The starting design was a 64-residue minibinder set against an AAA family ATPase from Rhizobium leguminosarum.

Target sequence: MPTFYLTCGLPGSGKTSLAKIIEREASALRPTGDDWMHKLYPGISTPEAETGPCRGRVESLQWQIALRAIKLQCNVVVDWGVWSRAERDTCREEARAAGARVVLCFLGPPHNGSYLESVRIDPVERARGDGLRVLAATGRGR

Starting binder sequence: SGYPTLEDYLDELEYDLEKGAYVPIFISKSLLKKYGVSKEEFIEKVKKKLEKYKERVFLYEVKN

A model of the two together, with the target as the first chain:
Amino acid sequence: MPTFYLTCGLPGSGKTSLAKIIEREASALRPTGDDWMHKLYPGISTPEAETGPCRGRVESLQWQIALRAIKLQCNVVVDWGVWSRAERDTCREEARAAGARVVLCFLGPPHNGSYLESVRIDPVERARGDGLRVLAATGRGR
Amino acid sequence: SGYPTLEDYLDELEYDLEKGAYVPIFISKSLLKKYGVSKEEFIEKVKKKLEKYKERVFLYEVKN
Repeated sequence: MPTFYLTCGLPGSGKTSLAKIIEREASALRPTGDDWMHKLYPGISTPEAETGPCRGRVESLQWQIALRAIKLQCNVVVDWGVWSRAERDTCREEARAAGARVVLCFLGPPHNGSYLESVRIDPVERARGDGLRVLAATGRGR
Repeated sequence: SGYPTLEDYLDELEYDLEKGAYVPIFISKSLLKKYGVSKEEFIEKVKKKLEKYKERVFLYEVKN
């Protein structure tokens, strides 16, 4: 069963750094919205009003690819910014319908996230059992 | 912005736990400083608030 990882947090909270760790450690597809925006719209020095619809279209296509990856048994991680309850509900419901388990990584206050680079993310399915146990900073179930 | 109190933060985690999500929590110095709690106080509040969902909550102590 693939896992969909949702990282939530303000800019500077370390969500992109954590998403890169999950991409590596869980072999997860990580959509790179900023890269697609730069490649598709390279000349836009952009007010939000001009990029909002373009970014929305990019994210919609990336989400369709992510759901397909889930159906193909691939893990997915997204770091598309701060998530409202409604946005989290939609993504959680669609990811589950595609066959994924959902993990919410809700990060704390802004920081550079460099200390998260020492955390190893184990697939959550191996971290079963006493979920309230404090684990070592490796992120593994030891 | 964000969640100004620890209770607000835990309410958001509880919402997604109620919806069946898995929630890893990374206990960092920044997190403890924001809410003005010790590590032990934070862990006790998590246990008290989220006990119903303990099978899907994972606490990681972040070092360095």

The binder's first helix lay against the target's Arg85, Arg88, Asp89, Arg92 and Phe106. Its first strand paired with the target backbone at Val102 and Leu104, and its second at Leu135 and Ala137. Residues numbered above 64 always belong to the target. All structures and binding outcomes described here were computed rather than measured.

## Glu12Thr + Lys34Arg

Binder Glu12 formed salt bridges with Arg85 and Arg88 and touched Phe106, while Lys34 rested on Pro109. With both replaced, binding was expected to decrease relative to the starting design. Arg34 kept its contact, but Thr12 retained only Phe106. Lost charge pairing was the likely cost, although neither replacement was tried alone.

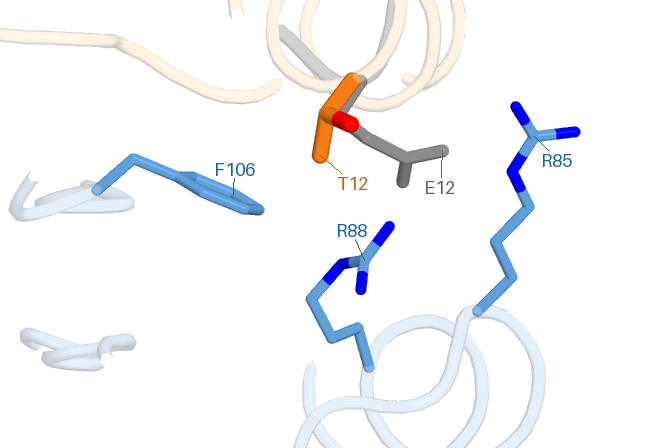
Glu12Thr near Arg85, Arg88 and Phe106, with the old side chain gray, the new one orange and target residues blue. These views use one predicted model apiece and draw its polar contacts as dashes; the text counts only contacts that most of the models share.

## Ala21Asp + Ser28Asn

Binder Ala21 only grazed Arg96 and Val102, and Ser28 lay against Tyr115. Under this pair, predicted affinity moved sharply upward, and the variant became the running best. Asp21 bridged to Arg92 and Arg96 and packed against Val102 and Leu104, while Asn28 hydrogen-bonded to Asn112. A carboxylate between two arginines and a longer polar side chain could both have helped; their shares were not separated.

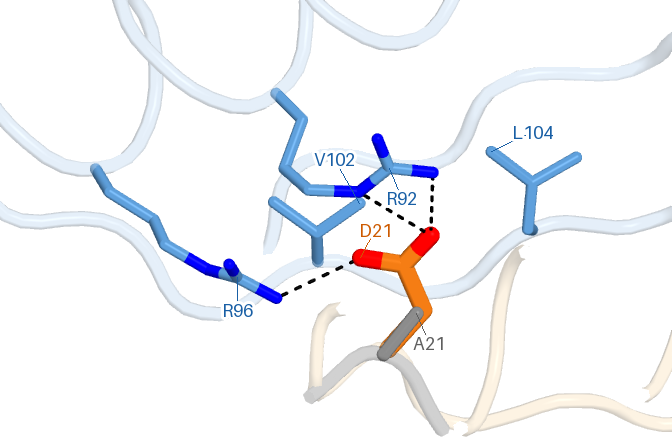
Ala21Asp with target Arg92, Arg96, Val102 and Leu104.

## Tyr22His + Val23Ile

In the binder's first strand, Tyr22 covered Arg101, Val103 and Pro123, and Val23 brushed Leu104. In this variant, the modelled interaction was greatly weakened. Ile23 packed on Leu104 and His22 preserved the strand pairing, but the Pro123 contact and Asn28's hydrogen bonds disappeared. The smaller, more polar ring may have covered the surface less well.

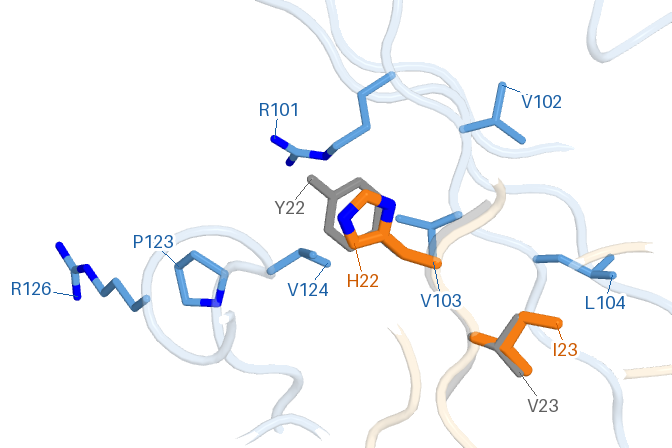
Tyr22His + Val23Ile beside target Arg101, Val103, Leu104 and Pro123.

## Leu59Lys

Binder Leu59 packed against Leu132 and Val134 and paired its backbone with Leu135. With lysine there, binding was expected to fall far below the running best. Lys59 found no stable partner, and the binder shifted. A charged side chain probably suited this hydrophobic patch poorly, disrupting the strand pairing too.

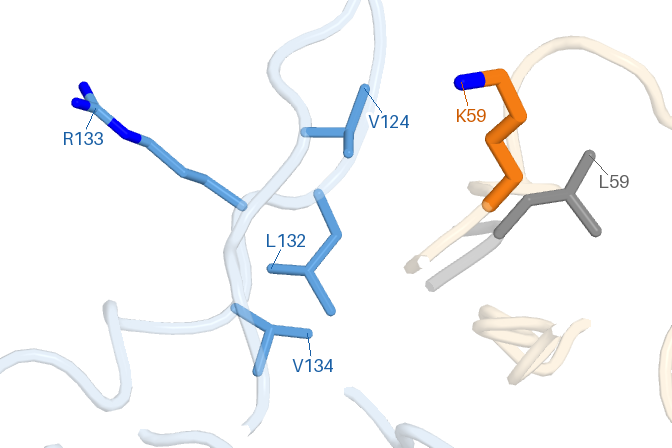
Leu59Lys near target Leu132, Arg133 and Val134.

## Glu12Tyr + Ser30Trp

Binder Glu12 paired with Arg85 and Arg88, and Ser30 touched Tyr115. Under these replacements, computed affinity moved downward. Tyr12 hydrogen-bonded to Arg88 but could form no salt bridge, and Trp30 lay on His111. As with threonine, losing the charge at position 12 plausibly hurt, though the tryptophan may have contributed.

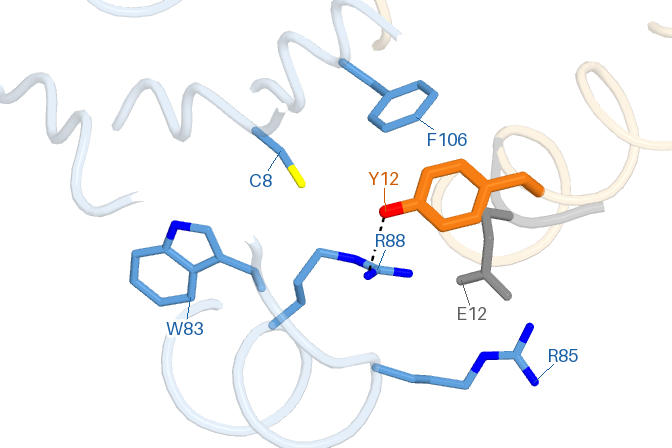
Glu12Tyr with target Arg85, Arg88 and Phe106.

## Tyr22Met

The binder's Tyr22 ring lay across Arg101, Val103 and Pro123. In the methionine variant, the predicted interaction was weakened. Met22 kept the backbone pairing and both nonpolar partners but lost Arg101, while binder Phe26 and Phe58 left Ile121. Together with the histidine result, this suggested a preference for a ring broad enough to span all three partners.

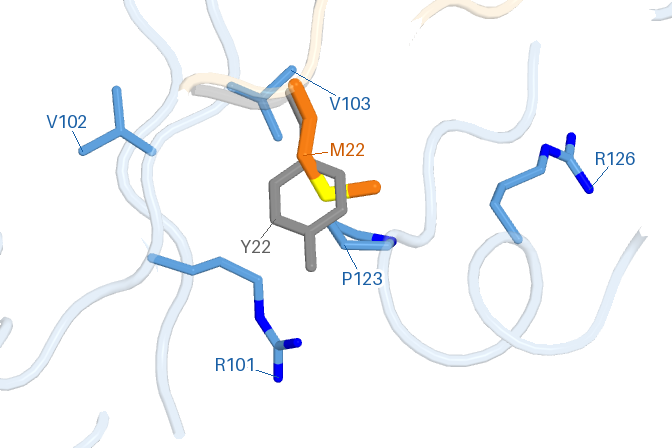
Tyr22Met among target Arg101, Val103 and Pro123.

## Tyr15Ala + Lys19Gln

Binder Tyr15 packed on Arg85 and hydrogen-bonded to Asp89; Lys19 lay along Arg92, its backbone bonded to Arg96. Once both were replaced, binding was expected to decrease steeply. The binder could not be placed reliably, so no new contacts could be read. Removing the large phenol side chain was a plausible but unisolated cause.

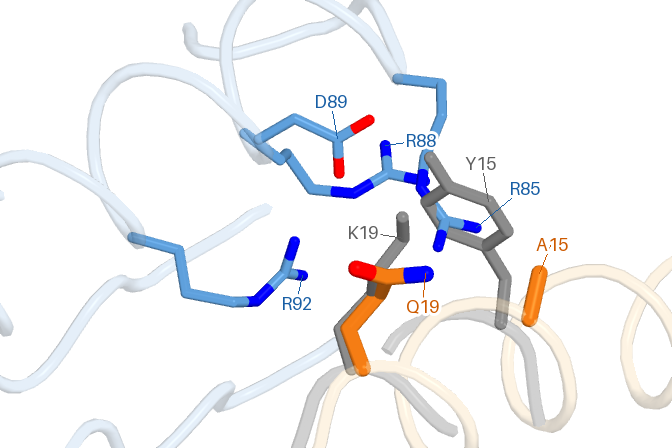
Tyr15Ala + Lys19Gln near target Arg85, Arg88, Asp89 and Arg92.

## Tyr3Phe

Tyr3, in the binder's opening loop, touched Phe106. Under this replacement, which removed only a hydroxyl, predicted affinity dropped markedly. Phe3 kept the contact, while binder Tyr9, Asp21 and Tyr22 each lost one and others formed. The hydroxyl had shown no bond to the target, so the contacts did not explain so large a fall.

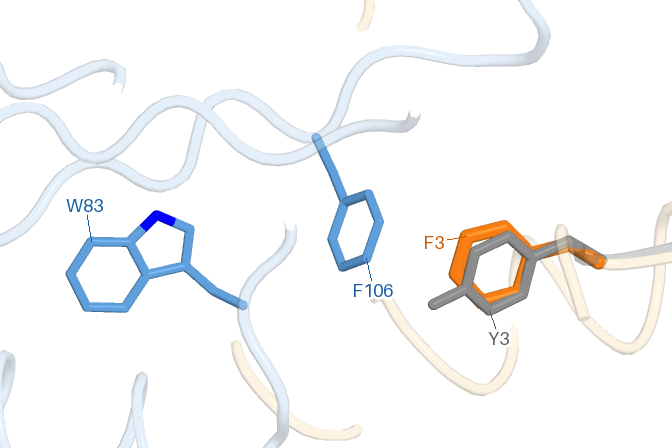
Tyr3Phe beside target Trp83 and Phe106.

## Ser30Thr

Ser30, in the binder's second helix, sat against Tyr115. In the threonine variant, the computed interaction was much weakened. Thr30 touched Pro109 instead, and nearby Asn28 lost its hydrogen bonds to Asn112. Even one added methyl group seemed to alter how this region met the target loop.

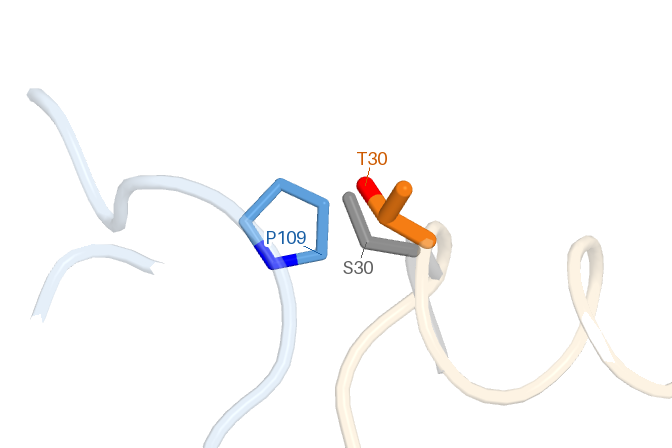
Ser30Thr near target Pro109, with the old binder laid onto the new pose.

## Ser30Pro

The same binder serine, next to Tyr115, was changed to proline. Binding was expected to decrease substantially relative to the running best. Pro30 kept Tyr115 and added His111, yet Asn28 again lost its bond to the Asn112 backbone. The local geometry was perhaps more important than the extra packing.

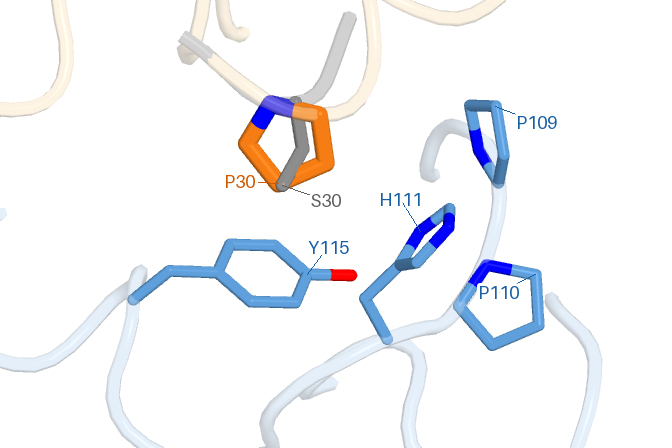
Ser30Pro with target Pro109, Pro110, His111 and Tyr115.

## Asp16Met + Val57Asn

Binder Asp16 formed salt bridges with Arg88 and Arg92, and Val57 packed on Leu132. Under this pair, modelled affinity moved far downward. The binder shifted, with Met16 on Leu104 and Phe106 and Asn57 only skimming Ala127. Either mismatch could have been responsible: a nonpolar residue beside arginines, or a polar one beside leucine.

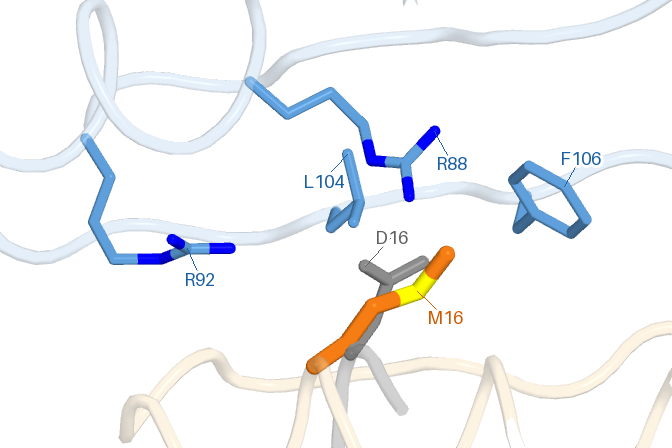
Asp16Met with target Arg88, Arg92, Leu104 and Phe106.

## Tyr15Phe + Glu61Arg

Binder Tyr15 hydrogen-bonded to Asp89, and Glu61 paired its backbone with Leu135 and Ala137. In this variant, the predicted interaction was severely weakened. Phe15 still packed on Arg85 and Asp89 but lacked the hydrogen bond, and the binder moved, leaving Arg61 unpaired. Both losses probably mattered, in unknown proportion.

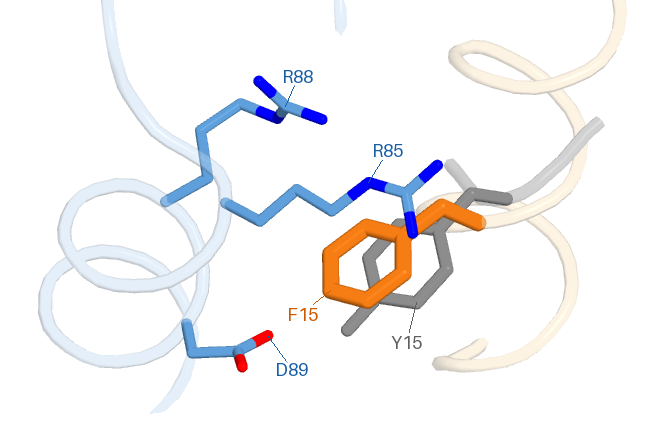
Tyr15Phe with target Arg85, Arg88 and Asp89.

## Phe26Gln + Leu31Tyr

Binder Phe26 nestled among the target's Leu18, Leu107, Leu116, Val119 and Ile121, and Leu31 touched Pro109. With both replaced, binding was expected to decline. The binder shifted, and Gln26 made only glancing contacts, although Tyr31 hydrogen-bonded to the Gly108 backbone. An amide was likely a poor substitute for a ring in this hydrophobic pocket.

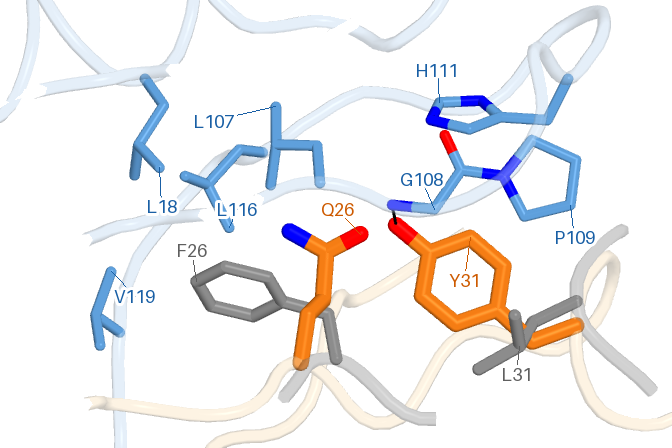
Phe26Gln + Leu31Tyr near target Leu18, Leu107, Gly108, Pro109, Leu116 and Val119.

## Ser30Ala + Glu61Gln

Binder Ser30 touched Tyr115, and Glu61 paired with Leu135 and Ala137. Under these replacements, predicted affinity went down. Gln61 kept the pairing, while Ala30 moved to Pro109 and His111. Every variant at position 30, whether larger or smaller, had lost Asn28's bond to the Asn112 backbone, hinting that serine helped position this region. A cost from Gln61 remained possible.

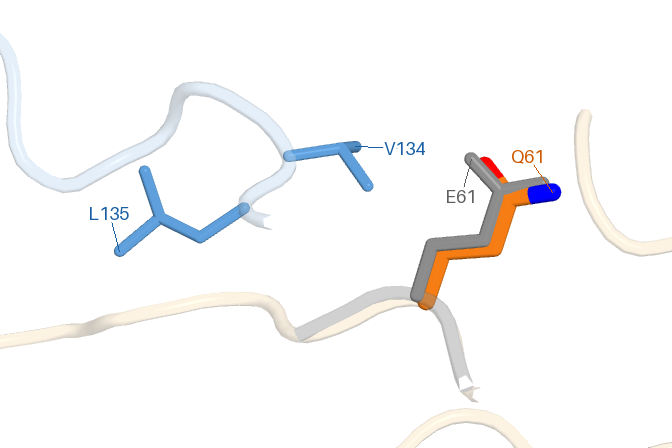
Glu61Gln beside target Val134 and Leu135.

## Lys19Phe + Glu55Arg

Binder Lys19 contacted Arg92 and Arg96, while Glu55 was at the fringe, near Arg126 and Gly129. In this variant, the modelled interaction was weakened. Phe19 kept the lysine's contacts, Arg55 stayed peripheral, and binder Asp21 left Leu104. These small differences offered no clear explanation.

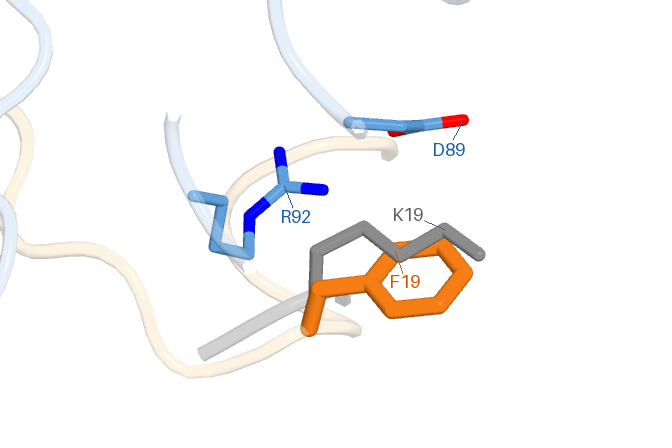
Lys19Phe near target Asp89 and Arg92.

## Pro24Tyr

Pro24, in the binder's first strand, packed on Val103, Cys105 and Ile121. With tyrosine there, binding was expected to increase, and this variant became the running best. Tyr24 kept those partners, reached Val124, hydrogen-bonded to the Asp122 backbone and paired its own backbone with Leu104 and Phe106. Proline lacks a backbone NH, so the replacement probably completed the strand pairing while filling more space. Binder Tyr3 and Tyr9 lost contact with Phe106.

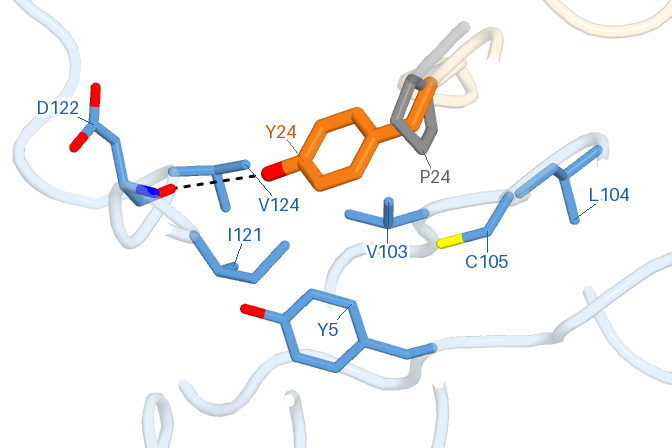
Pro24Tyr among target Val103, Leu104, Cys105, Ile121, Asp122 and Val124.

## Ile25Phe + Leu31Glu

Binder Ile25 lightly touched Phe106, and Leu31 packed on Gly108 and Pro109. Under this pair, computed affinity fell below the new running best. Phe25 packed on Phe106 and Glu31 kept its neighbors, but binder Asn28 and Ser30 lost their hold on that loop. A charge may have suited the nonpolar spot poorly, though the added ring could also have disturbed it.

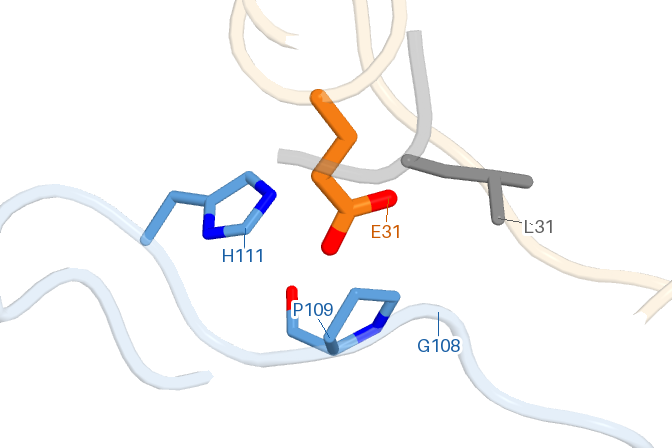
Leu31Glu with target Gly108, Pro109 and His111.

## The resulting design

The best design overall carried Ala21Asp + Pro24Tyr + Ser28Asn. It had a confidently modelled interface and was predicted to bind far better than the start.

Final binder sequence: SGYPTLEDYLDELEYDLEKGDYVYIFINKSLLKKYGVSKEEFIEKVKKKLEKYKERVFLYEVKN

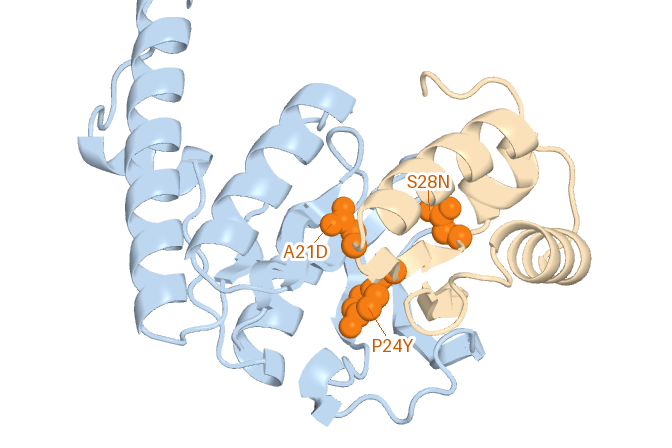
The whole final complex, with the target pale blue, the binder pale orange and side chains that differ from the start as orange spheres.

The predictions favored acidic side chains at binder positions 12, 16 and 21, facing the target's Arg85, Arg88, Arg92 and Arg96, with Tyr15 bonding to Asp89. These preferences came from paired replacements and were less certain individually.

They also favored two binder strands paired with the target's backbone. The first did best with tyrosines at 22 and 24 over Val103 and with Phe26 in the hydrophobic pocket. The second called for nonpolar residues at 57 and 59 against Leu132 and Val134, and kept Glu61. At the target loop, the preferred set was Asn28, finally bonded to the Pro109 backbone, with Ser30 and Leu31.

The changes to avoid, by these predictions, were neutralizing the acids, putting polar or charged groups on the hydrophobic patches, and interrupting the first strand with proline. Even conservative replacements of Tyr3 and Ser30 were strongly disfavored.